Q: What surface does the binder cover on this target, the Prunus protein farnesyltransferase/geranylgeranyltransferase type-1 subunit alpha?

A: It covers a mostly helical patch where leucines and a tryptophan lie among charged and polar side chains. The structures and outcomes here are computed predictions, judged at the interface, rather than measurements.

Q: The target sequence is: MDSDEEQEWVPFKNRPEWSDVVPVEQDDGPNPVVPIAYKEEFTETMNYFRALYRADERSPRALQLTTEAIKLNSGNYTVWHFRRLILKTLSADLQNELDFTEDIAKANSKNYQL

The starting 75-residue minibinder is: HLSPSEREEAEEQLKRLILFAFRNASLAAKDMDSVDIMRKAIKLMEAFDLDPDKIEMFKKQADRAAERIAREAGQ

In silico complex, binder last:
Amino acid sequence: MDSDEEQEWVPFKNRPEWSDVVPVEQDDGPNPVVPIAYKEEFTETMNYFRALYRADERSPRALQLTTEAIKLNSGNYTVWHFRRLILKTLSADLQNELDFTEDIAKANSKNYQL
Amino acid sequence: HLSPSEREEAEEQLKRLILFAFRNASLAAKDMDSVDIMRKAIKLMEAFDLDPDKIEMFKKQADRAAERIAREAGQ
């Protein structure tokens, strides 16, 4: 983990290491009233999440994808569920997970106790 | 950004992950790296005020693991 904040987000479609993934758009989602300032980053991240989730790909890149998705919206049960499966499959380092948990908690909390 | 329900879900998932790490480190508790993970999880539980009535029990579990590891290393 390099830093707490990424300087500039690169769309997944422009990342060579993801070139084999066909993103999956949300099926029959509600016609949005259209969030005027909706983040393109979140939509694309979730499109790639759906692709890996459907394929059940429990790889290091899938772990990183869930990290990015959770940083954008930490309230999605399905993303956390898939992350947990990936962690078990990879026998991931529990210390790294506690560090990640601390980072997300700090980002979500207005309190300074953490 | 997060709706009230999403915030509640995020908090629940953070608590689950902290407890998951504590429980798995406790079950594996064969060296001090495992005890260090247990103790970090306890500090995060304290920061979130998670199960305050049980914090001392978790600390005793970590201390007992450390004592057992020390005894086994002396053999």

How do they meet?

A: The binder's first helix runs past the target's Ser74, Trp80 and Thr101, and its second lies against Leu94, Leu98 and Glu102. Throughout, residues numbered below 50 are the binder's, and those above 70 are the target's.

Q: What do Q13V and F20I do?

A: They are predicted to destabilize the complex severely. In the starting design, Gln13 rests on the target's Trp80 and Phe20 on Leu94. With shorter, branched replacements, no reliable binding arrangement emerges, and either change could be responsible.

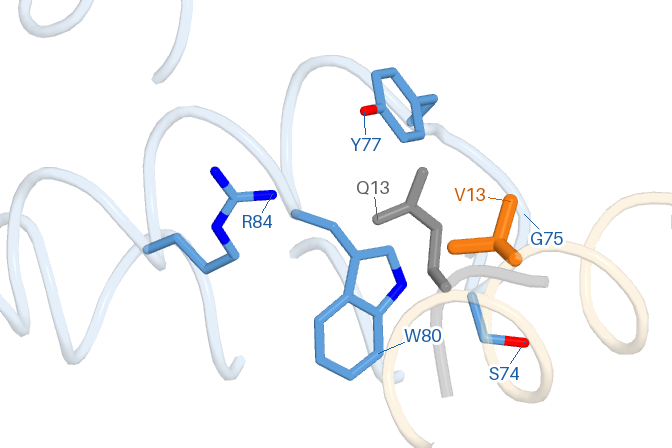
Q13V near the target's Tyr77, Trp80 and Arg84, with the old side chain gray, the new one orange and target residues blue. The close-ups each come from a single predicted structure, whose polar contacts are dashed; only those that persist from model to model count as bonds in the text.

Q: What about A10S, I37V and K40R?

A: Predicted affinity rises. Ala10 only rests against the target's Ser74, whereas serine's hydroxyl hydrogen-bonds to Ser74 and Asn108. Val37 keeps isoleucine's contact with Leu94 and adds Gln95. Arg40 retains lysine's salt bridges to Asp99 and Glu102 and adds hydrogen bonds to Gln95, plausibly because its broad tip offers more donors. All three carry forward in the best design so far.

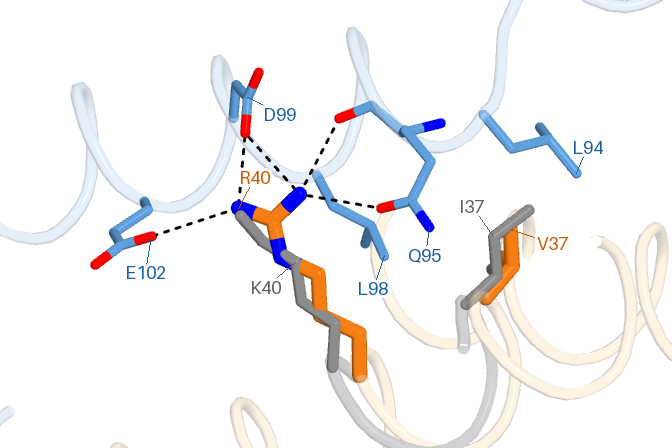
K40R and I37V beside the target's Leu94, Gln95, Leu98, Asp99 and Glu102.

Q: And E6G, A25G and D36E?

A: These are expected to hurt badly, leaving no dependable placement. Glu6 loses the side chain that hydrogen-bonds to the target's Asn73, while Ala25 and Asp36 are only marginal contacts. Two new glycines may also loosen the first helix.

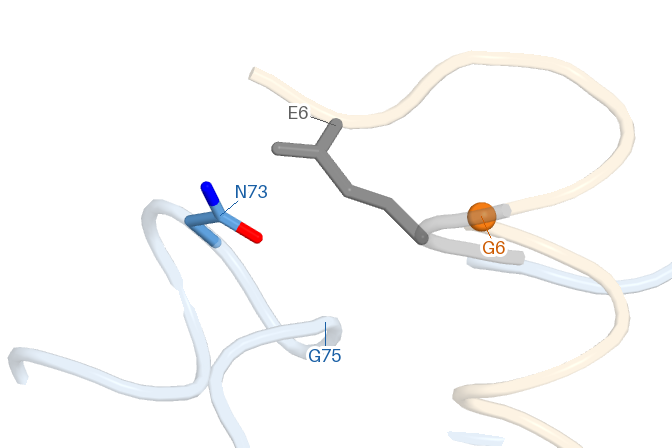
E6G overlaid on the earlier pose, near the target's Asn73 and Gly75.

Q: How do L2V and A47R fare?

A: Predicted affinity falls. Leu2, in the binder's opening loop, lies against the target's Asn73; the shorter valine only grazes Asn111, and Glu6's bond to Asn73 disappears. Arg47 forms a salt bridge with Glu102 where alanine has no steady partner, apparently without making up the loss.

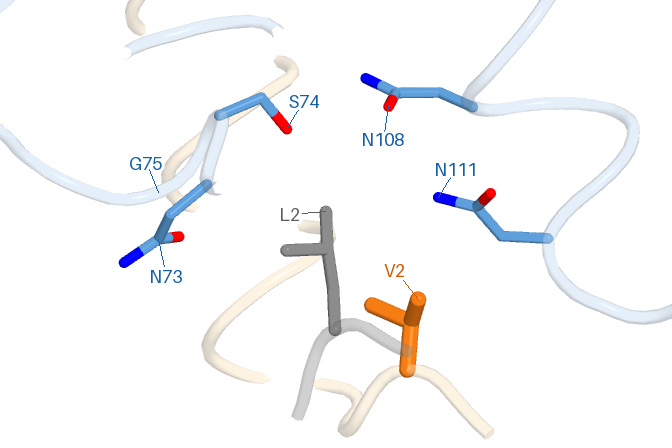
L2V near the target's Asn73, Asn108 and Asn111.

Q: What happens with Q13W and A21L?

A: The pair is predicted to destabilize the complex. Trp13 lies against the target's Tyr77 and Trp80 but gives up glutamine's hydrogen bond to Arg84. Leu21 extends alanine's Leu98 contact to Leu94 and Glu97. Glu6 and Glu9 lose contacts, so the added bulk may shift the helix.

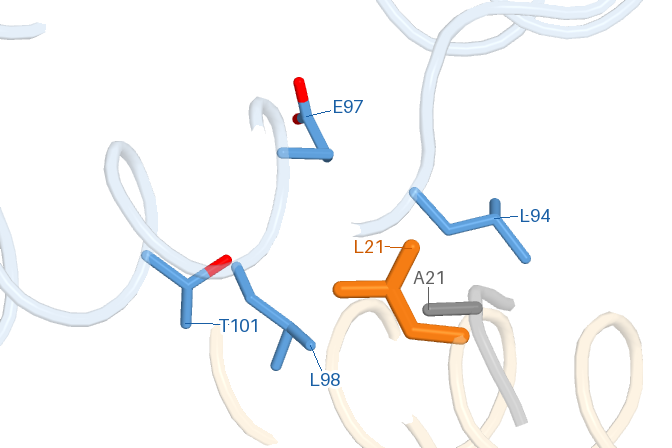
A21L among the target's Leu94, Glu97, Leu98 and Thr101.

Q: What about A25S and D36R?

A: Predicted affinity holds about level. Serine skims the target's Leu94 as alanine does, and arginine drops aspartate's faint contact with Gln95. Both positions seem peripheral, and neither change is kept.

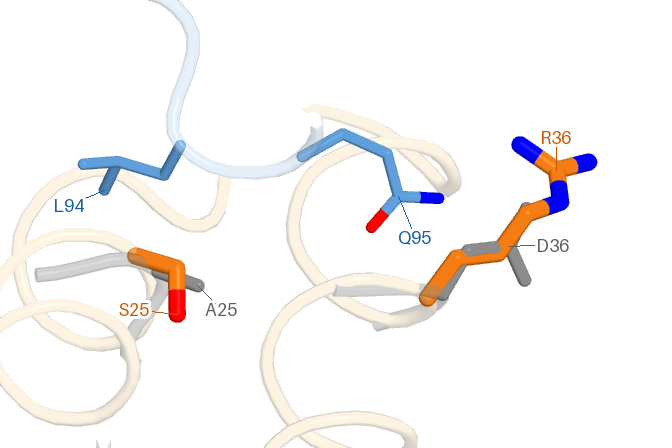
A25S and D36R near the target's Leu94 and Gln95.

Q: And E6Y, Q13L and A25E?

A: Predicted affinity falls sharply, and the binder's placement becomes uncertain. Leucine cannot reproduce Gln13's hydrogen bond to the target's Arg84, tyrosine replaces Asn73's partner with a bulky ring, and glutamate brings charge near Leu94. Their effects cannot be separated.

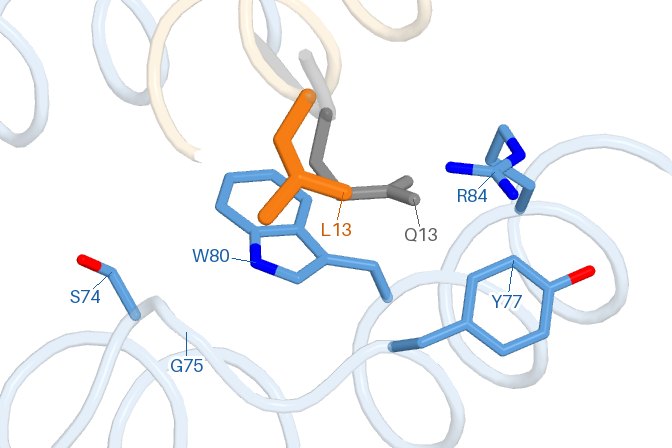
Q13L overlaid on the earlier pose, near the target's Tyr77, Trp80 and Arg84.

Q: What follows from E9V, E11D and L44V?

A: They are expected to hurt. Val9 preserves glutamate's contacts with the target's Gly75 and Tyr77, but Asp11 no longer brushes Tyr112. On the second helix, Val44 keeps Glu102 and loses Leu98, suggesting that it lacks leucine's reach.

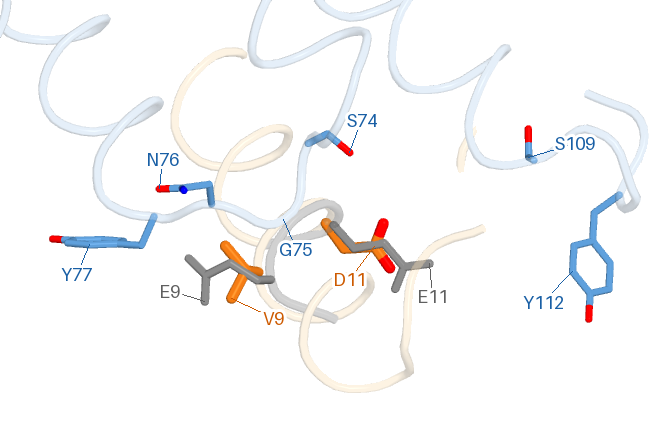
E9V and E11D near the target's Gly75, Tyr77 and Tyr112.

Q: How about E6H, A25F and F48R?

A: The variant is predicted to destabilize the complex greatly, with no trustworthy fit. It replaces Glu6 beside the target's Asn73, adds a ring near Leu94, and swaps Phe48's nonpolar contact with Ala105 for a charge. Any could contribute.

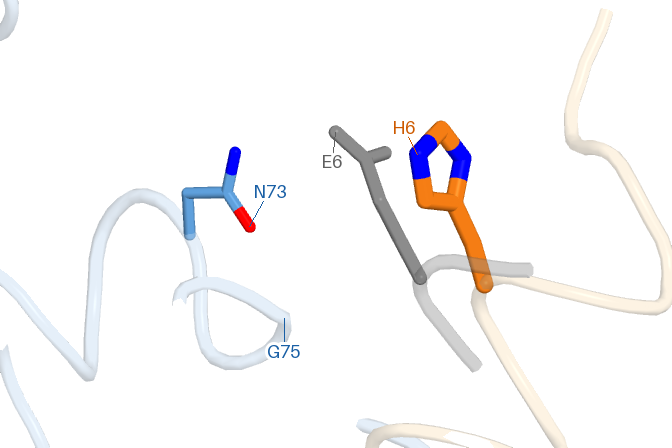
E6H overlaid on the earlier pose, beside the target's Asn73 and Gly75.

Q: What do L17Q and D36M do?

A: They are predicted to stabilize the complex. Leu17 only brushes its neighbours, whereas Gln17 settles against the target's Trp80 and hydrogen-bonds to both Arg84 and Glu97. An amide both accepts and donates, which suits these opposite charges. Met36, like aspartate, hardly reaches Gln95, so Gln17 is the likelier contributor, though it is not isolated. Glu6's contacts disappear. Both changes join the best design so far.

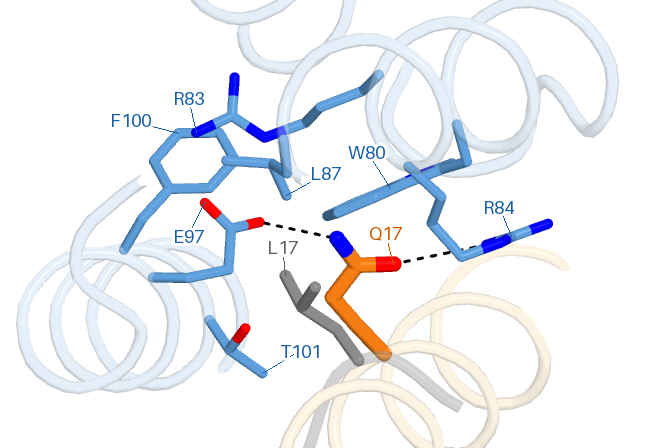
L17Q among the target's Trp80, Arg84, Leu87 and Glu97.

Q: And V37N with R40Y?

A: Predicted affinity drops steeply, and no convincing arrangement remains. Asparagine puts a polar group where Val37 meets the target's Leu94, and tyrosine cannot supply Arg40's salt bridges to Asp99 and Glu102. Both plausibly weaken the second helix's hold.

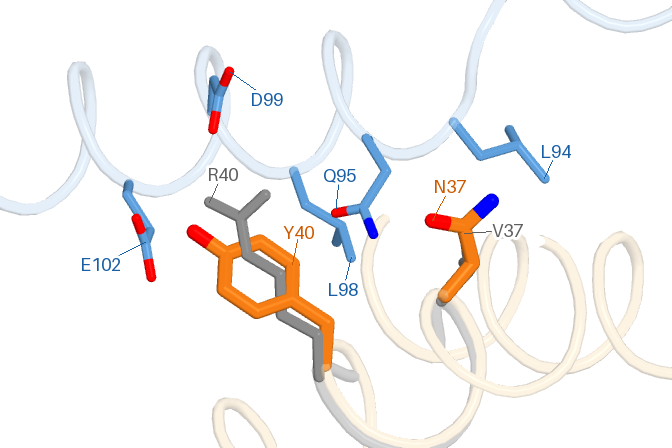
R40Y and V37N overlaid on the earlier pose, near the target's Leu94, Gln95, Asp99 and Glu102.

Q: What about E9R and F20K?

A: These are expected to hurt. Position 9 only grazes the target's Gly75 either way. Phe20 spreads across Arg84, Leu87 and Lys88, while lysine contacts only Arg84. A ring probably suits that basic, partly greasy surface better than another positive charge.

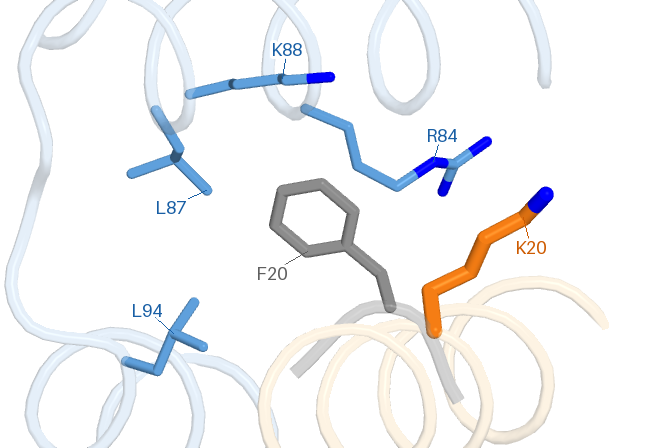
F20K beside the target's Arg84, Leu87 and Lys88.

Q: How do R7E, L14V and L44Q fare?

A: Predicted affinity is essentially unchanged, and they are not kept. Position 7 moves from the target's Tyr112 to Ser109 and Lys110. Val14 holds Trp80, Thr101 and Ile104 but loses Ala105. Gln44 gives up Glu102, touches Tyr112, and hydrogen-bonds to Thr101 and Leu98's backbone. Gains and losses may cancel.

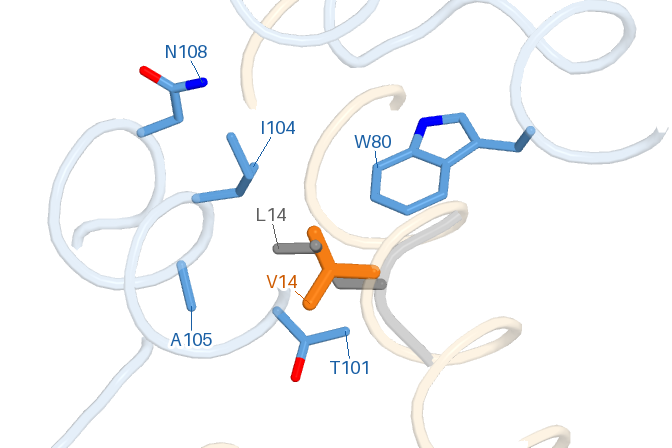
L14V among the target's Trp80, Thr101, Ile104 and Ala105.

Q: And Q17E, F20E and R40K?

A: Together they are expected to hurt greatly. Glu17 forms a salt bridge with the target's Arg84 but faces Glu97's like charge, where glutamine bonds to both. Glu20 loses nearly all of the ring's packing. Lys40 keeps the salt bridges but loses the bonds to Gln95.

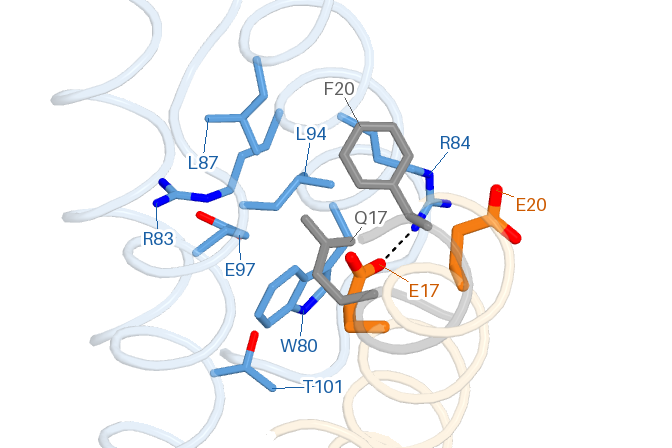
Q17E and F20E near the target's Trp80, Arg84, Leu87 and Glu97.

Q: What comes of S10T and I18V?

A: They are expected to make little difference and are set aside. Threonine keeps a hydroxyl bonded to the target's Ser74, trading serine's Asn108 bond for one to Gly75's backbone. Val18 touches Thr101 more lightly than isoleucine does.

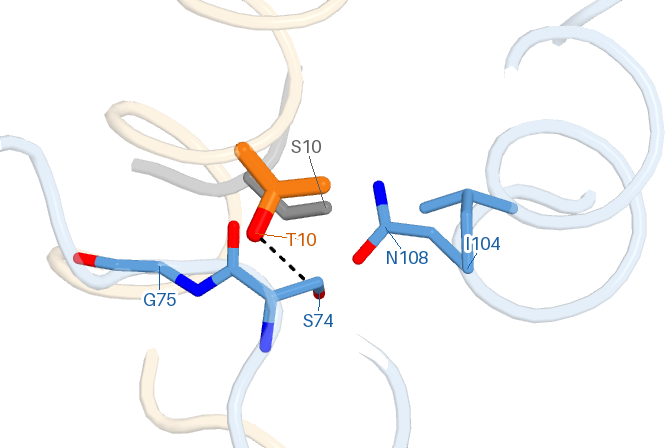
S10T beside the target's Ser74, Gly75 and Asn108.

Q: What about L2K, Q13R and R40F?

A: They are predicted to destabilize the complex heavily, leaving its geometry unresolved. Lysine replaces Leu2 against the target's Asn108. Arginine replaces Gln13 at Tyr77 and Trp80, possibly bringing like charge near Arg84. Phenylalanine can make none of Arg40's polar bonds.

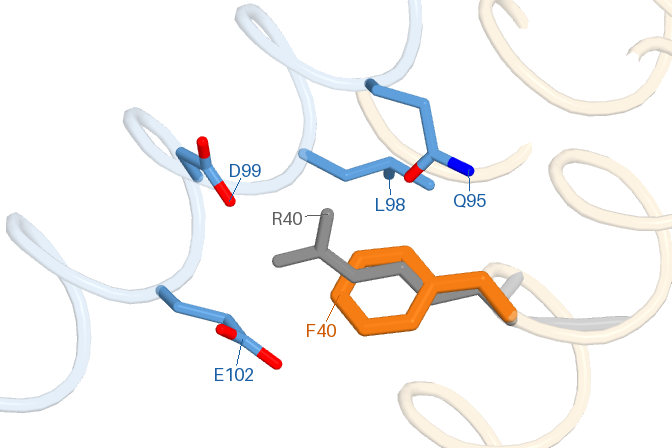
R40F overlaid on the earlier pose, near the target's Gln95, Asp99 and Glu102.

Q: And F20Y with R40Q?

A: Predicted affinity falls a long way, and the binder sits differently. Tyr20 has no steady partner in place of Arg84, Leu87 and Lys88. Gln40 leaves the target's Asp99 and Glu102 for Trp80, Arg84, Glu97 and Thr101. Losing the positive charge may release the second helix, though tyrosine could also contribute.

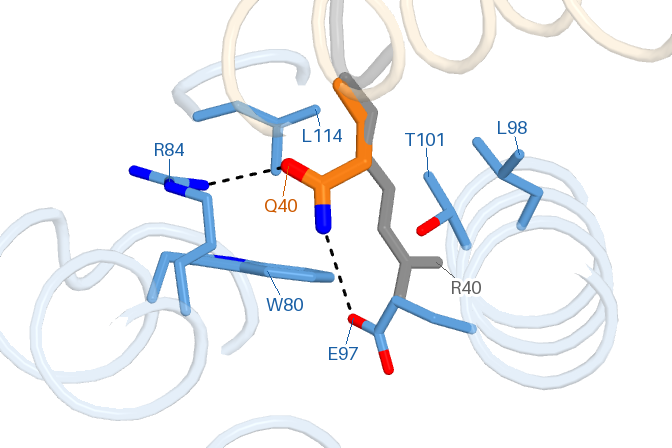
R40Q with the old binder overlaid on the new pose, near the target's Trp80, Arg84, Glu97 and Thr101.

Q: What do S10A, N24E and S34E do?

A: Predicted affinity stays about the same, so they are not kept. Ala10 still touches the target's Ser74 but loses serine's hydrogen bonds. Glu24 packs against Lys88 and Leu94, which asparagine only skims, and position 34 remains without a steady partner. Either the hydroxyl matters little or Glu24 compensates.

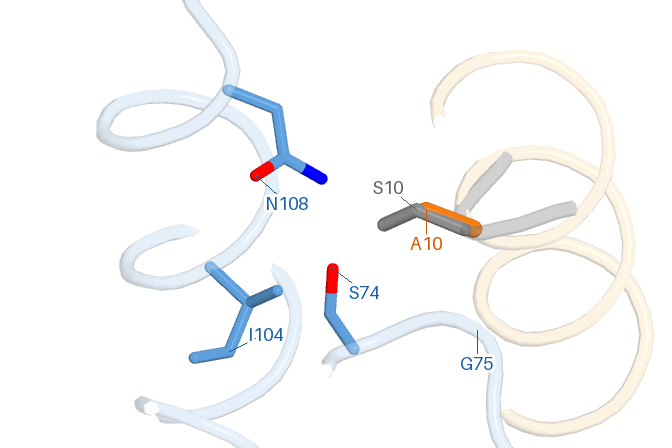
S10A beside the target's Ser74 and Asn108.

Q: Which design is best overall?

A: The one carrying A10S, L17Q, D36M, I37V and K40R, whose modelled interface is confident and whose predicted affinity is far above the start's.

Its sequence is: HLSPSEREESEEQLKRQILFAFRNASLAAKDMDSVMVMRRAIKLMEAFDLDPDKIEMFKKQADRAAERIAREAGQ

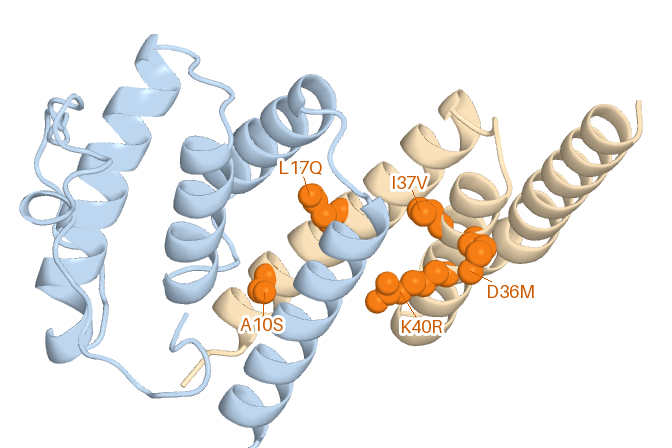
The final complex, with the target pale blue, the binder pale orange and side chains that differ from the start as orange spheres.

Q: What does this target want from a binder?

A: On the first helix, the predictions favor a neutral amide at 17 between the target's Arg84 and Glu97, glutamine at 13 against Trp80, a nonpolar branched residue at 14, and phenylalanine at 20 over Leu87. Position 10 accommodates alanine, serine or threonine. On the second, they favor arginine at 40 facing Gln95, Asp99 and Glu102, a small nonpolar residue at 37, and enough length at 44 to reach Leu98.

Because the changes come in groups, individual roles remain inferences. With that caveat, the predictions argue against negative charge at 17, charge of either sign at 20, an uncharged residue at 40, replacing Gln13, and adding glycines to the first helix.